A leucine on a helix of the target, an archaeal thioredoxin family protein, sits among three aromatic side chains of the starting nanobody. Beside it, a target loop offers backbone hydrogen bonds to the nanobody's third binding loop, CDR3.

Target sequence, possibly one domain of the protein: MPHRIEVFTGNCPLCRSLLDDIEAGKCSGCSLVSYNMSENPPQALHYEVGVVPTVVIDGEIKIEGKPDMPFVCDNDTYAHFRKKYPLRMRP

Starting nanobody sequence: EVQLVESGGGLVQPGGSLRLSCAASGFTISGYTMAWFRQAPGKEREFVAESNSGGGTSYGASVVGRFTMSRDDSKNTVYLQMNSLRAEDTAVYYCAAFRQISPGYYRHYWGQGTLVTVSS

In silico complex, binder last:
């Protein structure tokens, strides 16, 4: 199943490393879009991004910082992320 | 205490105009990107407009050409002028603020919203 992956970045080594890991681990049918916070992307307000890097997957998963396991495109990884990192708007 | 308080919502006819205000307290809006979002019943929250601290503005595709956002830093207030209103503009309109507070860390504030109803 294709996933939409949105990564919010700043000018930092952790952001670069995470983007590289996601690019290497994502499925061929998945999309990866990165947003630089210095450009004030409206998506950052929409998802209430407070820290970089932040990864939003399918508008339902929000990972702030480094995920607790490697990014691998399989159902178990996404199920784990969905359970541990549910996106919550307006906390 | 930080607050963003929207006002100016109400009932308006299609083709009409309405001006929303968002007054900030507890912080100064200079240095913040200010934005408007809206949420119609049963729909996801939608970007409407933003005004960054450097004076740039941008608009959502559904409102470009009809809505104009402005800011008055001396009054700590932002505005949304809505012209040529349509039924699909009916929503709760939210004011939001956003800025970097340290390397890699960002702060955002949201208002409680003001209801705009466009109906004949």

All structures are computed, and every gain or loss reflects a prediction rather than a measured affinity. Numbering is sequential along each chain and follows no antibody scheme. Each candidate carries mutations in the binder and is compared with the reference, the best design so far, which changes only where stated.

## Candidate 1

Ala96Leu+Tyr105Ser+Tyr106Arg alters CDR3, where Ala96 grazes target Leu45, Tyr105 rests on target Val51, and Tyr106 covers target Met37, Gly50 and Val52. A large loss is predicted. The complex cannot be modelled confidently; removing two neighbouring rings is a plausible but untested cause.

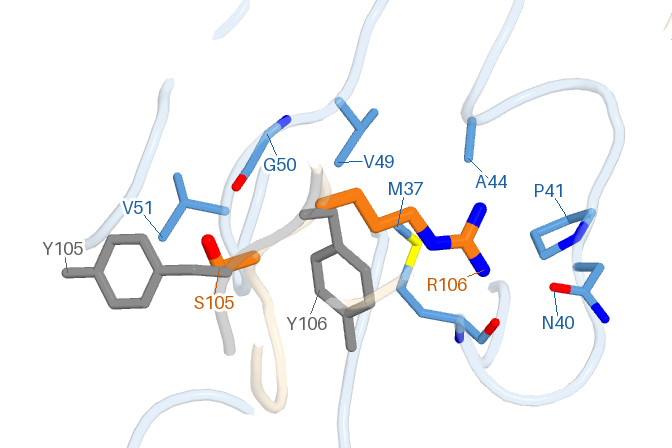
Tyr106Arg+Tyr105Ser is overlaid on the reference pose, with old side chains gray, new ones orange and target residues, including Met37 and Val51, blue. These views use one predicted model apiece and draw its polar contacts as dashes; some don't hold up in repeat predictions, and the text doesn't count them.

## Candidate 2

Gly104Leu adds a side chain where the CDR3 backbone hydrogen-bonds to that of target Val52. The mutation is predicted to be neutral. Leucine keeps the bond and contacts target Cys12 and Val52, without evident benefit.

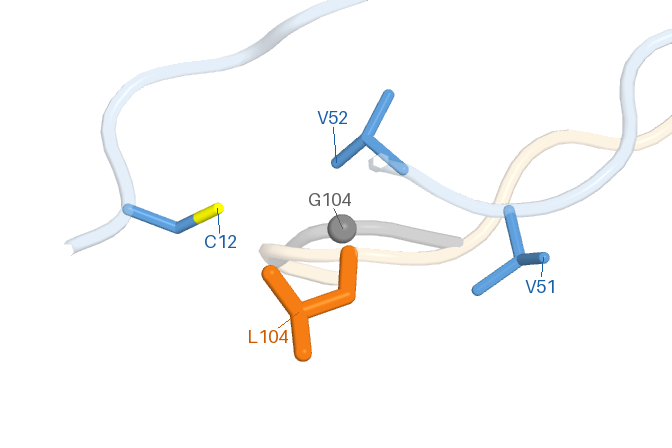
Gly104Leu is shown with target Cys12, Val51 and Val52.

## Candidate 3

Thr33Ile+Tyr106Phe changes the CDR1 threonine that hydrogen-bonds to target Asn40 and the tyrosine over target Met37. The prediction is essentially unchanged. Ile33 trades the bond for packing, while Phe106 retains tyrosine's contacts, suggesting that the ring's hydroxyl is dispensable.

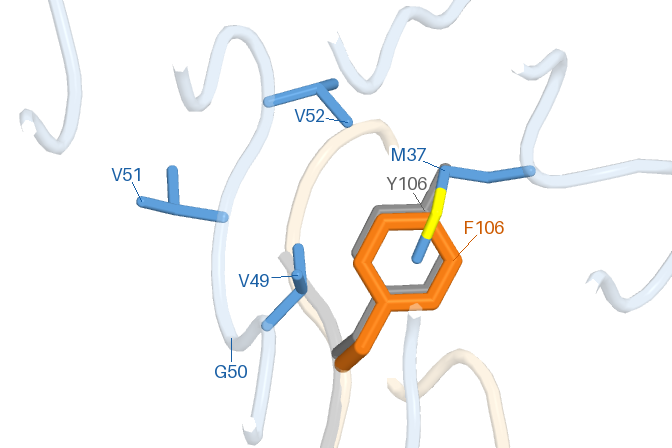
Tyr106Phe appears beside target Met37, Gly50 and Val52.

## Candidate 4

Tyr105Leu replaces the ring lying against target Val51. It is predicted to be deleterious. No reliable binding arrangement emerges, so hydrophobicity alone seems insufficient here, and a flat side chain may fit better.

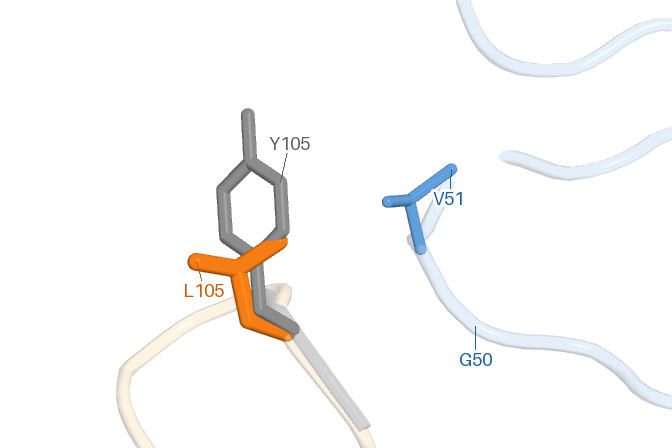
Tyr105Leu is drawn with target Gly50 and Val51.

## Candidate 5

Phe98Leu shrinks a CDR3 residue touching target Met37, Ala44 and Leu45. The mutation is predicted to be beneficial, and this candidate becomes the reference. Leu98 touches only target Leu45, while binder framework residue Phe37 gains contact with target Pro42. A smaller side chain may let the helix settle more comfortably against the nanobody.

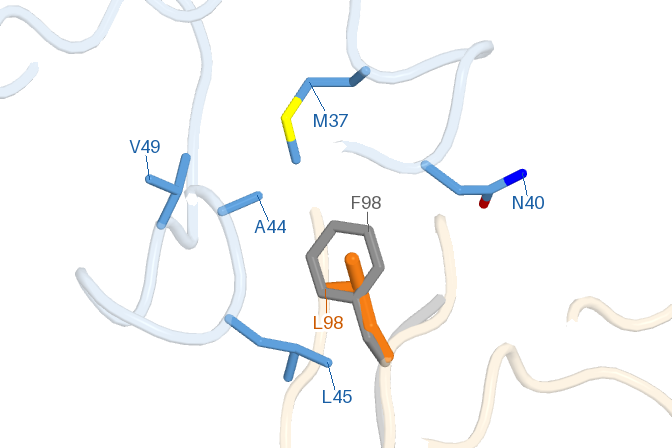
Phe98Leu is shown near target Met37, Ala44 and Leu45.

## Candidate 6

Thr33Ser+Tyr105Phe+Tyr106Trp varies the binder's contacts with target Asn40, Val51 and the Met37 patch, respectively. The result is a large predicted loss. Although each substitution is conservative, the binder's placement becomes uncertain. Tryptophan's bulk could contribute, but its effect is not isolated.

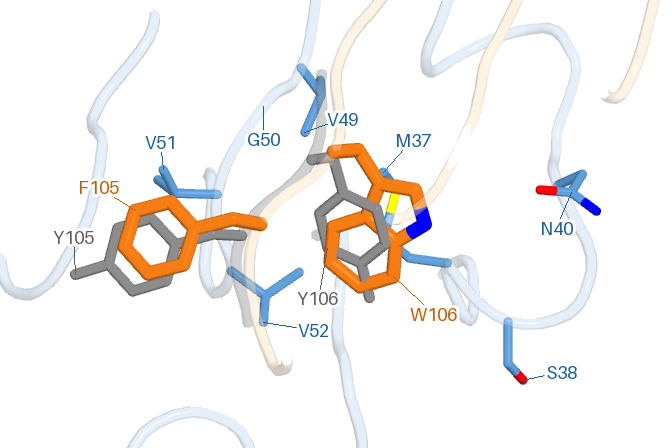
Tyr106Trp+Tyr105Phe appears with target Met37, Val51 and Val52.

## Candidate 7

Tyr105Phe+Tyr106Arg replaces both tyrosines lying along target Gly50 to Val52. The pair is predicted to be strongly deleterious. There is no dependable model of the contacts, but a charged arginine would be expected to suit this nonpolar patch poorly.

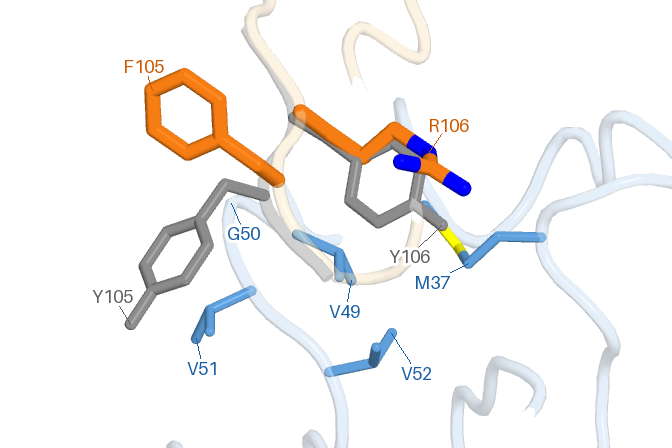
Tyr106Arg+Tyr105Phe is overlaid on the reference pose beside target Met37, Val51 and Val52.

## Candidate 8

Thr33Leu removes the side chain that hydrogen-bonds to target Asn40. Neither gain nor loss is predicted. Leucine lies against the same asparagine, as isoleucine does in candidate 3, suggesting that modest packing can replace this bond.

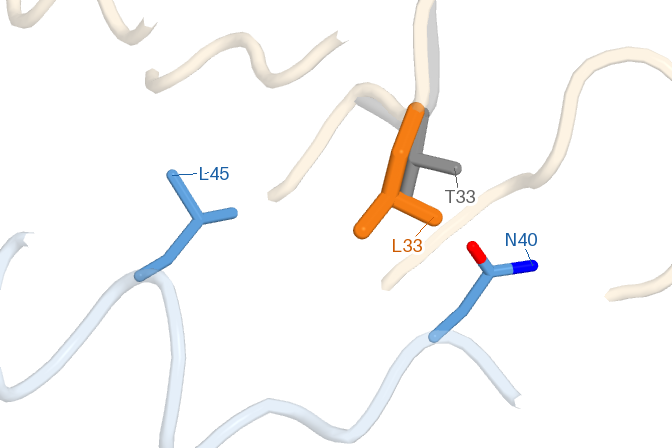
Thr33Leu is drawn with target Asn40 and Leu45.

## Candidate 9

Tyr105Phe alone removes the hydroxyl from the ring on target Val51. It is predicted to be neutral. The contact persists, which points to arginine, alone or in combination, as the source of the loss in candidate 7.

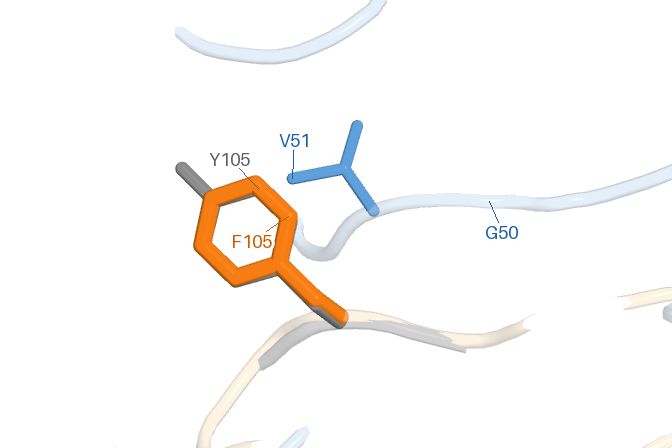
Tyr105Phe is shown beside target Gly50 and Val51.

## Candidate 10

Gly104Leu+Tyr106Pro changes the residues whose backbones hydrogen-bond to target Val52 and Gly50. A large predicted loss follows, with no convincing docked structure. Since Gly104Leu is tolerated in candidate 2, proline is the likelier cause: it lacks both an aromatic ring and a backbone amide hydrogen, and it constrains the loop.

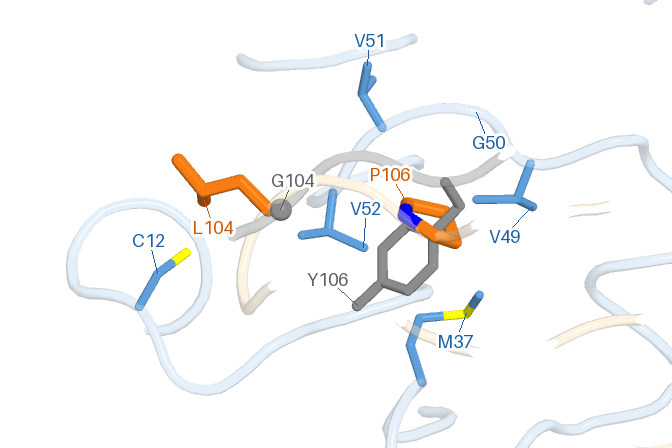
Tyr106Pro+Gly104Leu appears with target Cys12, Met37, Gly50 and Val52.

## Candidate 11

Ala97Gly+Tyr106Trp alters a CDR3 alanine that brushes target Leu45 and the ring over target Met37. The combination is predicted to be strongly deleterious. Trp106 keeps tyrosine's contacts, Gly97 remains marginal, and binder Thr33 adds packing against target Asn40, so the contacts do not explain the loss.

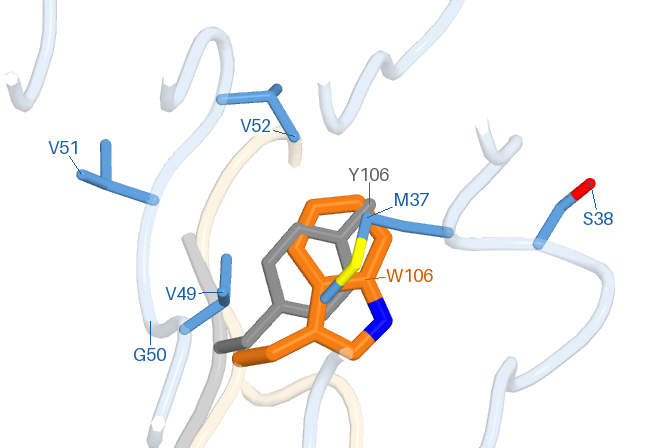
Tyr106Trp is drawn near target Met37, Gly50 and Val52.

## Candidate 12

Thr33Trp+Gly104Tyr puts large rings at positions hydrogen-bonded to target Asn40 and Val52. The predicted loss is large. Trp33 spreads over target Asn40, Pro41, Pro42 and Leu45, while Tyr104 keeps its backbone bond and reaches target Cys12. Either ring might strain the fit despite the broader contact.

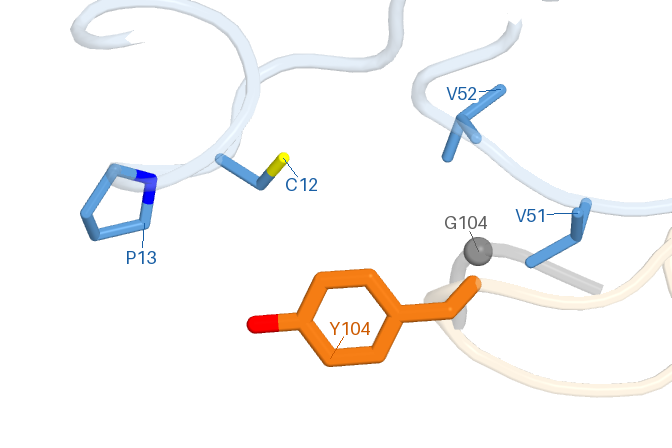
Gly104Tyr is shown with target Cys12, Pro13 and Val52.

## Candidate 13

Leu98Ile+Gly104Leu+Tyr106Phe changes the CDR3 residues meeting target Leu45, Val52 and the Met37 patch. A gain is predicted, and all three mutations enter the reference. Ile98 and Phe106 preserve their predecessors' contacts, and Leu104 adds packing against target Cys12 and Val52. A closer hydrophobic fit is plausible, though no single mutation can be credited.

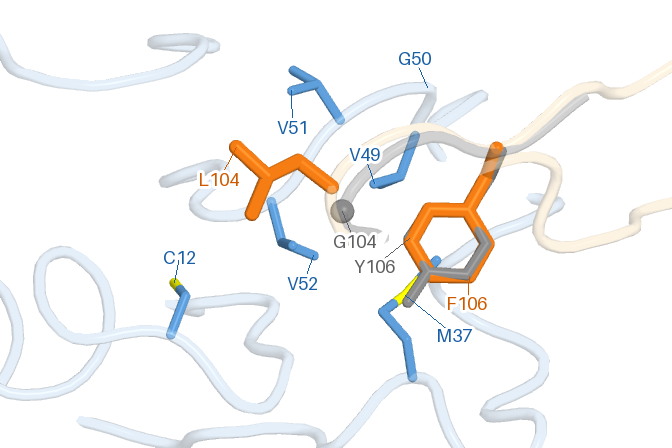
Tyr106Phe+Gly104Leu appears beside target Cys12, Met37 and Val52.

## Candidate 14

Tyr105His exchanges the ring on target Val51 for a smaller, more polar one. The predicted effect is neutral. Histidine maintains the contact, consistent with a preference for flat rings over leucine's branched shape.

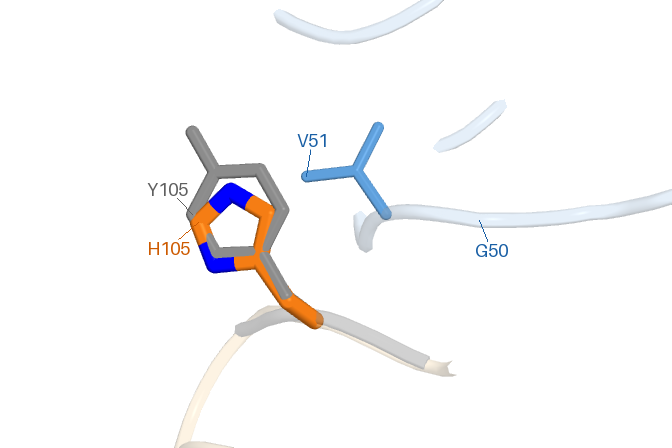
Tyr105His is drawn with target Gly50 and Val51.

## Candidate 15

Glu50Met+Phe106Ala alters a CDR2 glutamate that scarcely reaches target Asn40 and the ring covering target Met37, Gly50 and Val52. This gives a large predicted loss. Binder Met50 meets target Asn40 and Pro42, and Ile98 gains target Ala44. However, Ala106 retains only its packing and backbone bond with target Gly50, and Leu104 stops packing against target Val52. The missing ring probably leaves the nonpolar patch uncovered.

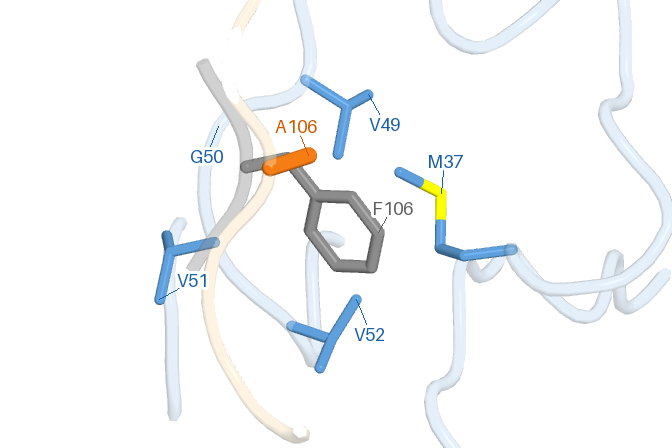
Phe106Ala is shown near target Met37, Gly50 and Val52.

## Candidate 16

Glu50Gln+Tyr105His changes the same glutamate near target Asn40 and the ring on target Val51. The pair is predicted to be beneficial and is carried into the reference. Gln50 hydrogen-bonds to the backbone of target Asn40, a residue that binder Asn52 now also touches; His105 keeps tyrosine's contact. Because Tyr105His alone is neutral, glutamine probably drives the gain, its amide able to donate a hydrogen bond where glutamate cannot.

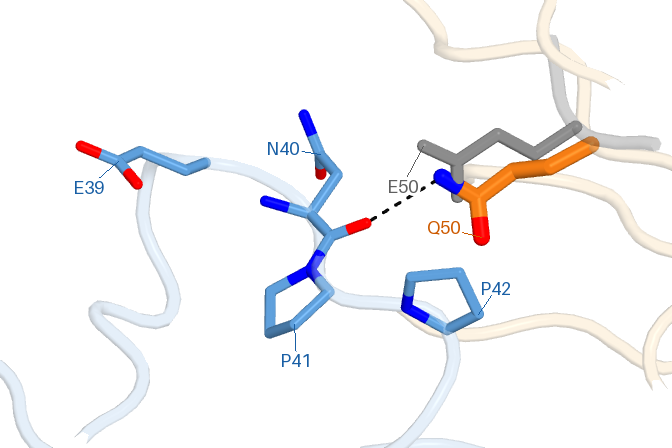
Glu50Gln appears with target Glu39, Asn40, Pro41 and Pro42.

## Candidate 17

Leu104Phe+Phe106Leu+His108Ile swaps the side chains over target Cys12 and Met37 and replaces a histidine that contacts target Glu48 and hydrogen-bonds to its backbone. The set is predicted to be strongly deleterious. No trustworthy complex results; losing either the ring at 106 or the histidine's bond could contribute, as could added bulk at 104.

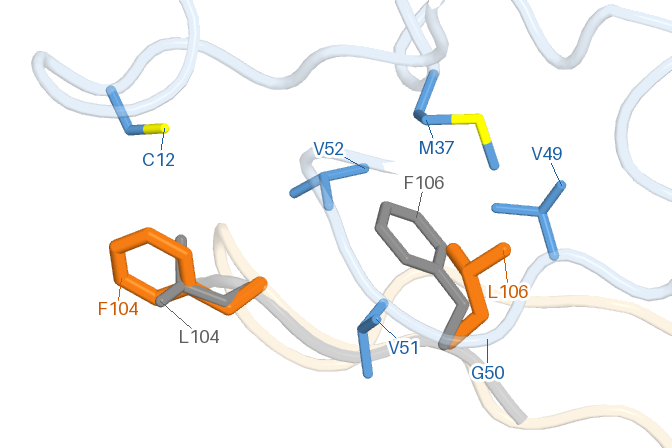
Phe106Leu+Leu104Phe is drawn with target Cys12, Met37 and Val52.

## Final design and target preferences

Candidate 16 is the best design, a large predicted gain over the start, and carries Glu50Gln+Phe98Ile+Gly104Leu+Tyr105His+Tyr106Phe.

Final sequence: EVQLVESGGGLVQPGGSLRLSCAASGFTISGYTMAWFRQAPGKEREFVAQSNSGGGTSYGASVVGRFTMSRDDSKNTVYLQMNSLRAEDTAVYYCAAIRQISPLHFRHYWGQGTLVTVSS

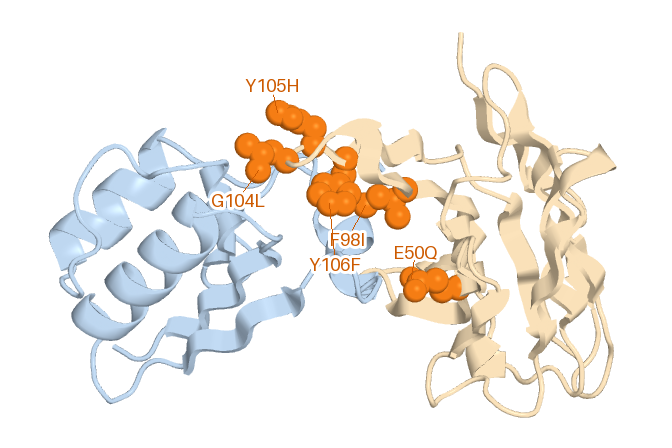
The final complex shows the target in pale blue and the binder in pale orange, with mutated side chains as orange spheres.

The predictions favor a binder that pairs its backbone at 104 and 106 with target Val52 and Gly50, and covers the target's Met37 patch with phenylalanine or tyrosine at 106. They also favor a flat ring at 105 against target Val51, leucine or isoleucine at 98 against target Leu45, and glutamine at 50 for the backbone of target Asn40. Binder position 104 accepts glycine or leucine, and 33 accepts threonine, leucine or isoleucine.

The binder's framework supplies the remaining support, untested by mutation: Phe37, Phe47 and Trp110 lie along the target helix, and Arg45 forms a salt bridge with target Glu48, which binder His108 also engages.

The predictions disfavor leucine at 105. Arginine, proline, alanine, leucine or tryptophan at 106, and large rings at 33 or 104, accompany large losses, although each appears only alongside other mutations. Overall, a well-matched shape appears to matter more than additional contacts.